Designing a minibinder against the prefoldin alpha subunit

The target is the prefoldin alpha subunit from Mucoromycota.

Target sequence: MAQQVNITDLDLPSLQQVKSQLEEELNHLTQSYSKLKAVQGRFTDCAESVNSLKQEKSEGKLSNVSKVIVDIGTGYFVEKSVNDATSFYKDKVEFVKNNLVTLEKTITDKQSTLRAIVNVMQDKLQEQQQKK

Starting binder: GSSSSSKIIVHAVFQSRERAERIIRRLKEEAPEEMKNVRIIYNDDTNSVDIETDSEAKAYFLLANFFEEGIPEVRVIKQ

Backbone model:
């Protein structure tokens, strides 16, 4: 368990270390957020592609298509009906959306912490210069 | 007195252990720094893996990659 630390009690070198660690952490979290957004977009596109097959079949343009092969990850493929494939991709979009909400909260909270650290550092720099 | 352990766990449910192992192997090859000091615990009874990490950044890195590989049930657990 991490100890709670009041940032106003830290000296400038310690604050710089915390700031740098938090900046690195935010950089990685932001990269993960971008990857999840791309994944969400990809699954949304897949859902639309399968839905287009469903629409073309109902219009009689694809008389022999009742099932599609779905990549369920890591190169593992299963046969699904067009309707089941649509539901599969829409469920994936919903799961990713829920995790995007949580990750965004984490990023926002850490950004607020970073702003607080920077403010304390600015105050201590002014204090340090005045003591000269 | 209570447990002093402080961990952030990525919990993923998969169709097969081979799929989870393939993803983890790829991540260790492509991102060794992000995979440094993680502890991987499989549970074959529930077809799940718990990956113990020391930061939210590593946890969400793992989560994002599991979702990219199509694993739909992945979550971060803070202890």
């Amino acid at each position: 368990m991490a100890q709670q630390v009041n940032i106003t009690d830290l000296d400038l070198p310690s604050l710089q270390q915390v700031k740098s660690q938090l900046e690195e952490e935010l950089n990685h979290l932001t990269q993960s957020y971008s990857k999840l957004k791309a994944v969400q977009g990809r699954f949304t596109d897949c859902a639309e592609s399968v839905n287009s097959l469903k629409q073309e079949k109902s219009e009689g343009k694809l008389s022999n298509v009742s099932k599609v092969i779905v990549d369920i990850g890591t190169g593992y493929f299963v046969e699904k009906s067009v309707n089941d494939a649509t539901s599969f991709y829409k469920d994936k979009v919903e799961f990713v959306k829920n995790n995007l909400v949580t990750l965004e909260k984490t990023i926002t909270d850490k950004q607020s912490t970073l702003r607080a650290i920077v403010n304390v550092m600015q105050d201590k720099l002014q204090e340090q210069q005045q003591k000269k | 007195g209570s447990s002093s352990s402080s961990k952030i766990i990525v919990h993923a449910v998969f169709q097969s252990r081979e799929r989870a192992e393939r993803i983890i192997r790829r991540l260790k090859e492509e991102a060794p720094e992000e995979m440094k000091n993680v502890r991987i615990i499989y549970n074959d009874d529930t077809n799940s893996v718990d990956i113990e990490t020391d930061s939210e950044a590593k946890a969400y890195f793992l989560l994002a990659n599991f979702f990219e590989e199509g694993i739909p049930e992945v979550r971060v657990i803070k202890q």

All structures and binding outcomes here are predictions drawn from computer models of the complex, not measurements.

1. What does Asn65Ser, in the binder's second helix, do to the starting design? Prediction: no appreciable difference. Asn65 only grazes the target's Lys35, and serine has no lasting contact, so there seems little to lose. The starting design remains the incumbent, the best so far.

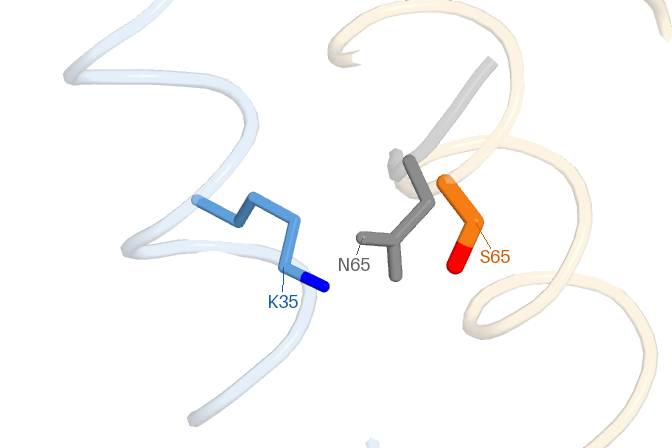
Asn65Ser beside the target's Lys35, with the old side chain gray, the new one orange and target residues blue. Throughout, dashed lines are the polar contacts of just the one model drawn; some don't hold up in repeat predictions, and the text doesn't count them.

2. What about Ala64Val, one position earlier? Prediction: a gain, making this mutant the incumbent. Both side chains rest against the target's helical Ser32, Lys35 and Leu36. Valine offers more nonpolar surface, but with the same partners the cause is uncertain. Elsewhere, the binder's Phe67 reaches the target's Val39 and Phe43, while the binder's Glu68 loses its salt bridge to the target's Lys35.

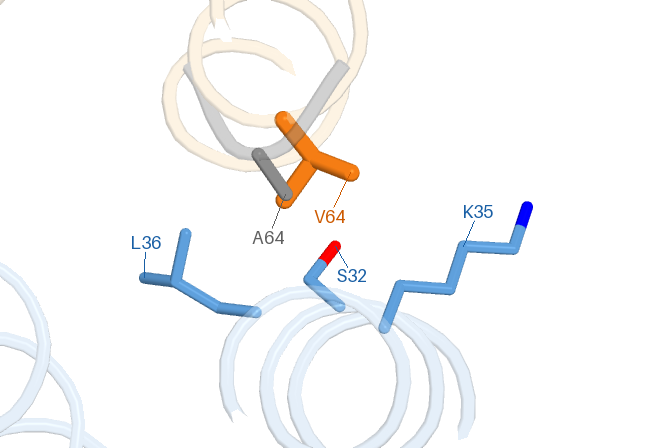
Ala64Val with the target's Ser32, Lys35 and Leu36.

3. How does the binder fare with Ser16Thr in a loop and Phe67Glu in the second helix? Prediction: the pair is expected to help, and both changes are carried forward. Neither residue at 16 holds a steady contact. Phe67 lies against the target's Leu36, Val39, Phe43, Phe95 and Val96. Glutamate keeps only Leu36 of these, but adds a salt bridge to the target's Lys92 and a hydrogen bond to its Asn99. Polar partners may suit this site, though this mutant alone cannot divide the credit.

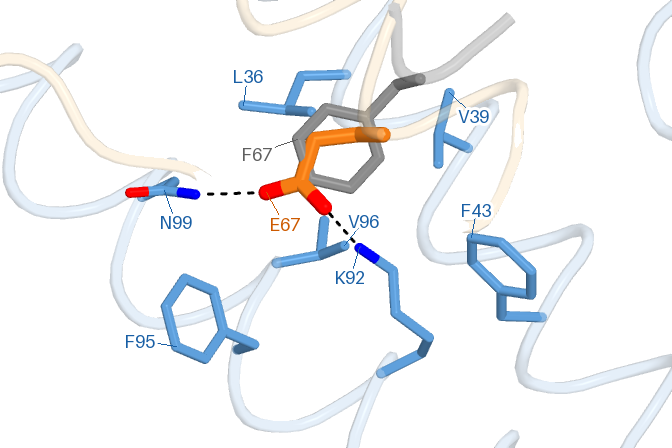
Phe67Glu with the target's Leu36, Val39, Phe43, Lys92, Phe95, Val96 and Asn99.

4. What happens with Ala57Leu and Glu69Val, near opposite ends of the second helix? Prediction: a loss, so neither is kept. Leucine adds the target's His28 to alanine's contact with its Glu25. Glu69 only brushes the target's Ile72 and Gly73, whereas valine sits against Gly73 and forms a backbone hydrogen bond with it. The binder's Glu56 stops packing against the target's Lys110. The added contacts do not explain the loss, and neither change can be singled out.

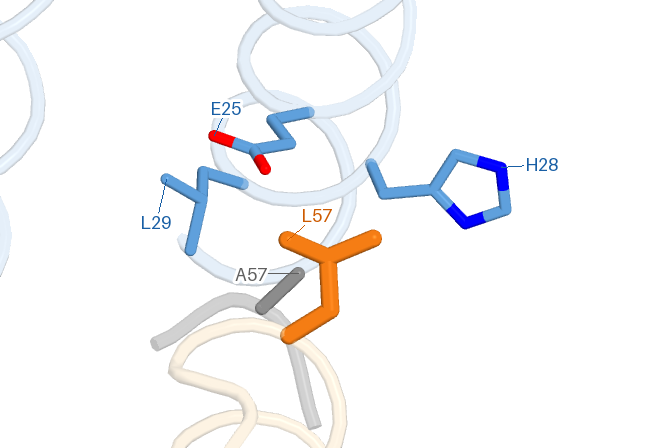
Ala57Leu with the target's Glu25, His28 and Leu29.

5. Does Arg75Met, in the binder's fourth strand, make a difference? Prediction: essentially none, and the incumbent stays. Both residues hardly reach the target's Asn99, which suggests that the positive charge here contributes little to the interface.

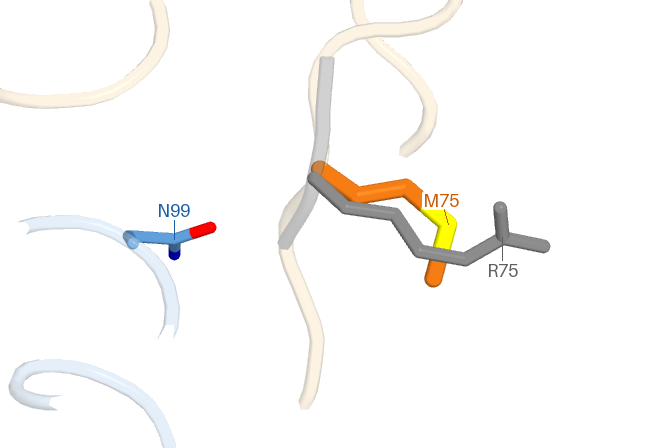
Arg75Met near the target's Asn99.

6. What if Val64Ala restores the original residue? Prediction: neither gain nor loss, so valine is retained. Alanine meets the same target residues, Ser32, Lys35 and Leu36, and the binder's Glu68 recovers its salt bridge to Lys35. Valine's earlier advantage apparently depends on the surrounding sequence, which now includes Thr16 and Glu67.

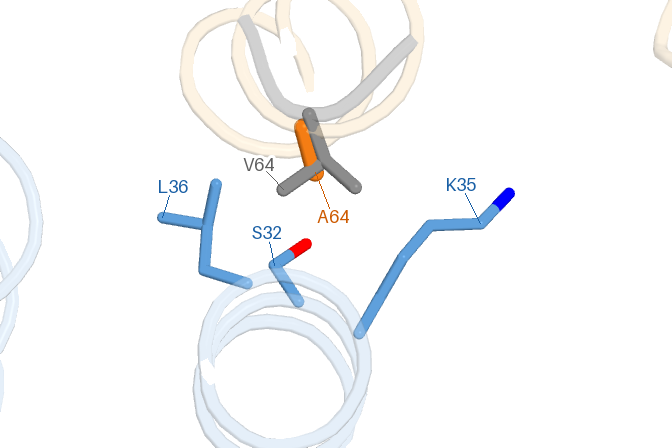
Val64Ala with the target's Ser32, Lys35 and Leu36.

7. How does Glu67Asp, which shortens the acidic side chain by one carbon, compare? Prediction: about even, and glutamate stays. Aspartate preserves the packing with the target's Leu36, the salt bridge to its Lys92 and the hydrogen bond to its Asn99, and also touches its Val96. The carboxylate seems able to find its partners at either length.

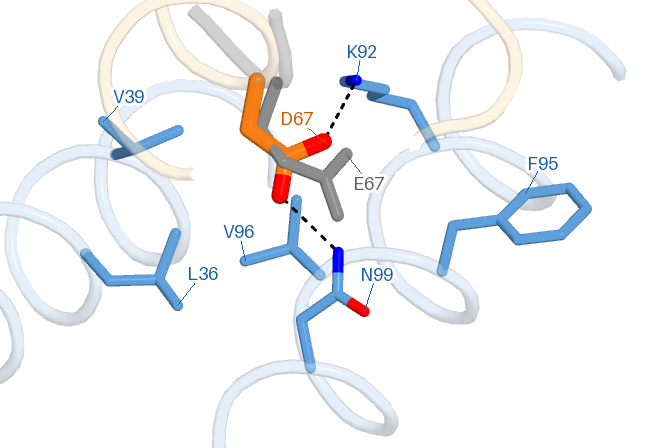
Glu67Asp with the target's Leu36, Lys92, Val96 and Asn99.

8. What comes of Arg19Ala in the binder's first helix? Prediction: a gain, and the mutant becomes the incumbent. Arg19 touches the target in the starting design but by now has no stable contact. Alanine settles against the target's loop residue Thr74. Nearby, the binder's Gln15 gains a hydrogen bond to the backbone of the target's Ile72, and the binder's Thr16 packs and hydrogen-bonds with the target's Tyr76. Removing a long, flexible side chain plausibly lets these surfaces close together. The gain comes even though the binder's Glu67 loses its salt bridge to the target's Lys92.

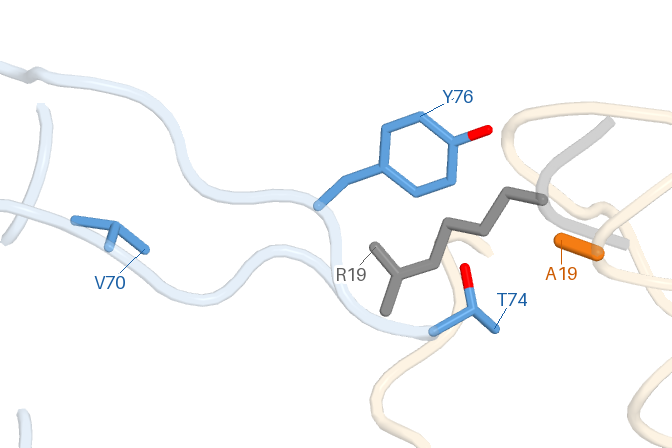
Arg19Ala with the target's Val70, Thr74 and Tyr76.

9. What is the effect of Phe61Ser in the second helix? Prediction: little either way, so Phe61 remains. Ring and hydroxyl alike only skim the target's Ser32, suggesting that the interface makes little use of this side chain. The binder's Thr16 stops packing against the target's Tyr76, at no evident cost.

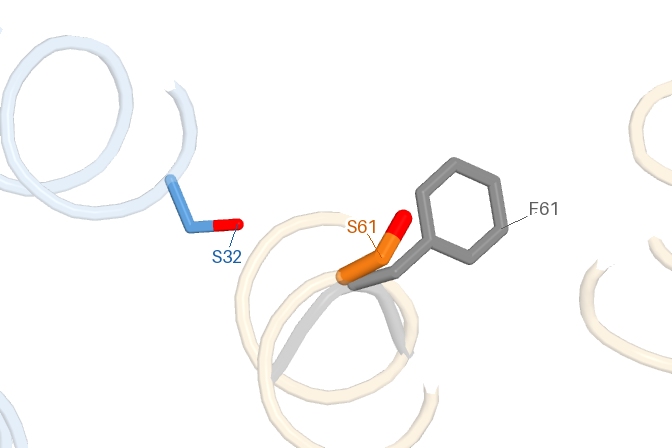
Phe61Ser near the target's Ser32.

10. How does Glu68Arg, a charge reversal in the same helix, turn out? Prediction: no clear shift, and the incumbent holds. Glu68 leans on the target's Val39 and hydrogen-bonds through its backbone to the target's Arg42. Arginine loses both contacts and brings positive charge close to the target's Lys35 and Arg42. That would ordinarily be unfavorable, so these contacts do not account for the even result.

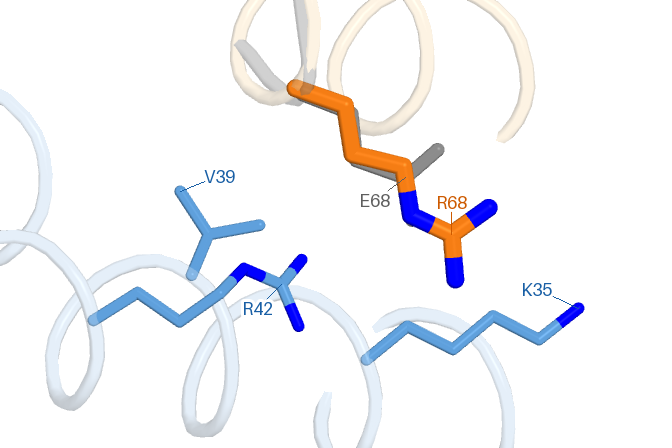
Glu68Arg with the target's Lys35, Val39 and Arg42.

11. What follows from combining Gln15Arg in the loop with Glu56Lys in the second helix? Prediction: together they are expected to hurt, and both are dropped. Arginine still contacts the target's Ile72 and Tyr76 but lacks glutamine's hydrogen bonds to the Ile72 backbone and to the target's Thr74. The binder's Thr16 also lets go of Tyr76. Lys56 keeps contact with the target's Thr106 and ends the like-charge encounter with its Glu25, but forfeits the packing and salt bridge with its Lys110. Either set of missing interactions could be responsible.

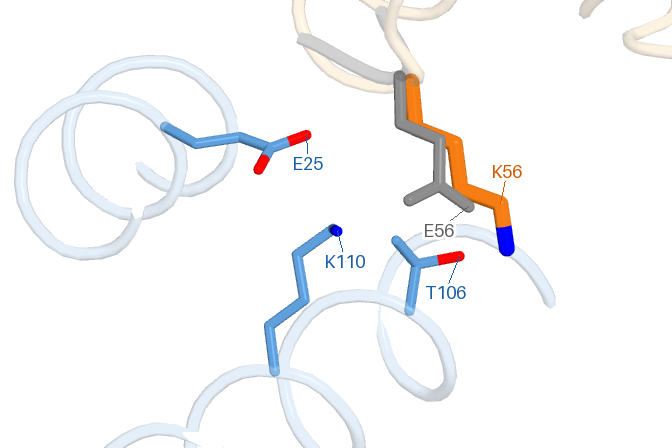
Glu56Lys with the target's Glu25, Thr106 and Lys110.

12. Suppose Val64Ala and Glu67Phe bring back two starting residues at once? Prediction: a loss, leaving the incumbent in place. Alanine keeps the target's Lys35 and Leu36 but misses its Ser32. Phenylalanine spreads across the target's Leu36, Phe95, Val96 and Asn99, yet cannot make glutamate's hydrogen bond to Asn99. The binder's Ile71 also loses a backbone hydrogen bond to the target's Lys92. Since Val64Ala was neutral earlier, position 67 is the likelier cause.

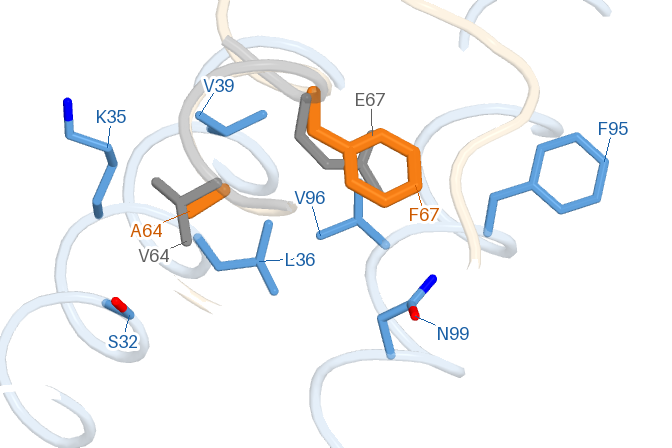
Val64Ala and Glu67Phe with the target's Ser32, Lys35, Leu36, Phe95, Val96 and Asn99.

13. And Glu67Phe by itself? Prediction: this change is expected to hurt on its own, so glutamate is kept. The ring again packs against the target's Leu36, Phe95, Val96 and Asn99 in place of the hydrogen bond to Asn99. Farther off, the binder's Gln15 loses its hydrogen bond to the target's Ile72 and its contact with the target's Tyr76. Both acids tried at 67 bond to Asn99, so that polar link may be worth more than broader hydrophobic coverage.

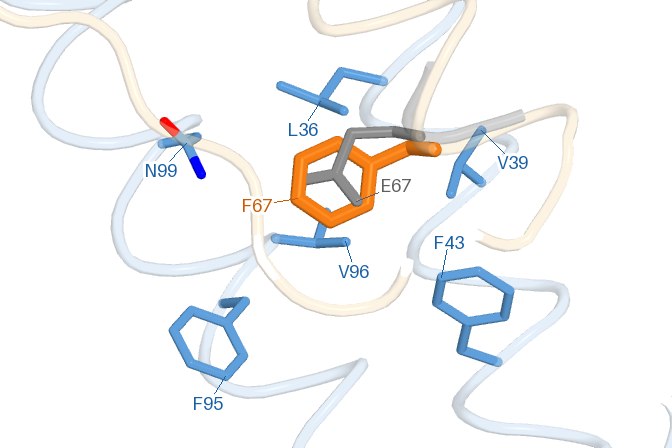
Glu67Phe with the target's Leu36, Phe95, Val96 and Asn99.

14. What does Thr16Ser do in the binder's loop? Prediction: binding is expected to stay much the same, and Thr16 remains. Serine retains the hydrogen bond to the target's Tyr76 but not the packing, so threonine's methyl group looks dispensable. This also points to Phe67Glu as the main source of the third mutant's gain.

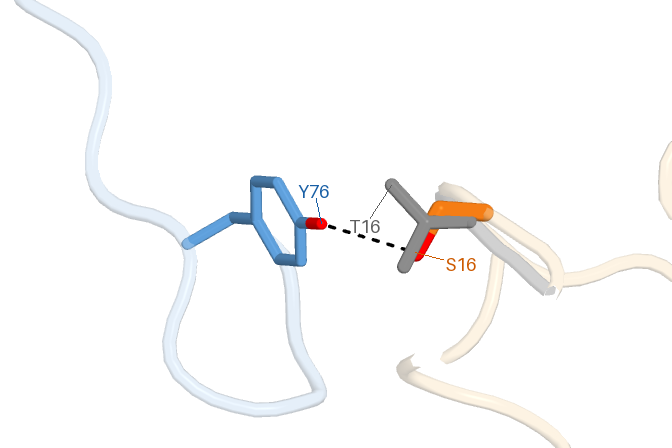
Thr16Ser beside the target's Tyr76.

15. Where does the design stand with Val64Pro in the second helix and Ile71Glu in the loop after it? Prediction: a large loss, and neither change survives. Proline keeps the target's Lys35 and Leu36 but not its Ser32. Ile71 makes a backbone hydrogen bond to the target's Lys92, which glutamate scarcely reaches despite its opposite charge. Proline has no amide hydrogen and tends to distort a helix, making it a plausible culprit, but the two effects cannot be separated here.

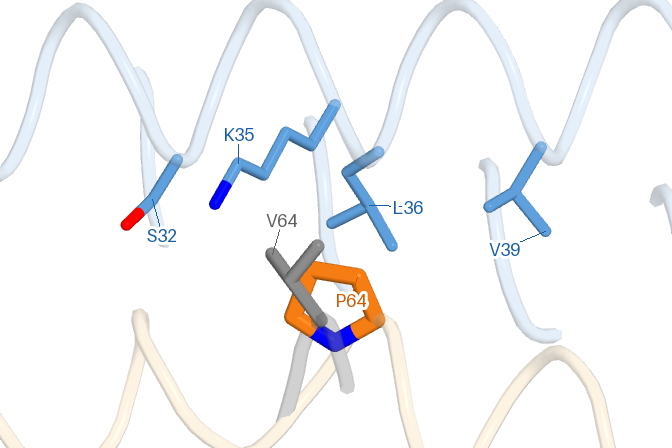
Val64Pro with the target's Ser32, Lys35, Leu36 and Val39.

16. What about Glu69Pro, at the end of the second helix? Prediction: a loss, so Glu69 stays. Glutamate's backbone hydrogen-bonds to that of the target's Thr74. Proline instead bonds with and rests on the target's Gly73, as valine did in the fourth mutant. The binder's Gln15 loses its hydrogen bond to the target's Ile72, and both Gln15 and Thr16 lose contacts with the target's Tyr76. A shifted fit against this target loop may be the cause.

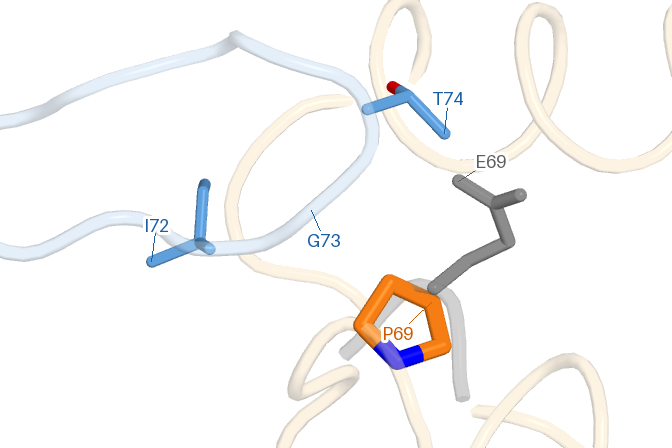
Glu69Pro with the target's Ile72, Gly73 and Thr74.

The best design overall is the eighth mutant, which carries Ser16Thr, Arg19Ala, Ala64Val and Phe67Glu. It shows a large predicted gain over the starting binder, and its interface is modelled with confidence.

Final binder: GSSSSSKIIVHAVFQTREAAERIIRRLKEEAPEEMKNVRIIYNDDTNSVDIETDSEAKAYFLLVNFEEEGIPEVRVIKQ

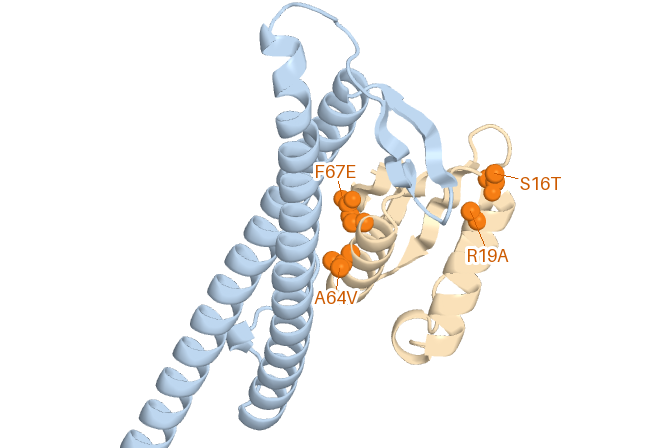
The final complex, with the target pale blue, the binder pale orange and side chains that differ from the start as orange spheres.

What does this target want from a binder? Along its helices, the predictions favor a mix of packing and polar contacts. The binder's Tyr60 covers the target's Leu29, Thr102 and Leu103, and the binder's Leu63 meets the target's Leu36 and Asn99, though neither position was varied. Position 64 suits a small nonpolar residue, valine or alanine. Position 67 does best with glutamate or aspartate, able to hydrogen-bond to the target's Asn99. The binder's Glu56 pairs with the target's Lys110, and the backbone at binder positions 70, 71 and 74 bonds to the target's Lys92 and Asn99.

At the target's Ile72 to Tyr76 stretch, the models favor alanine over arginine at binder position 19. Beside it sit a hydrogen-bonding glutamine at 15 and a small hydroxyl residue at 16, with the backbone of the binder's Glu69 bonded to the target's Thr74. Binder positions 61, 65, 68 and 75 each tolerate the one substitution tried.

The predictions argue against phenylalanine at 67 and proline at 69. They also disfavor Val64Pro with Ile71Glu, Gln15Arg with Glu56Lys, and Ala57Leu with Glu69Val, although those changes were judged only in pairs.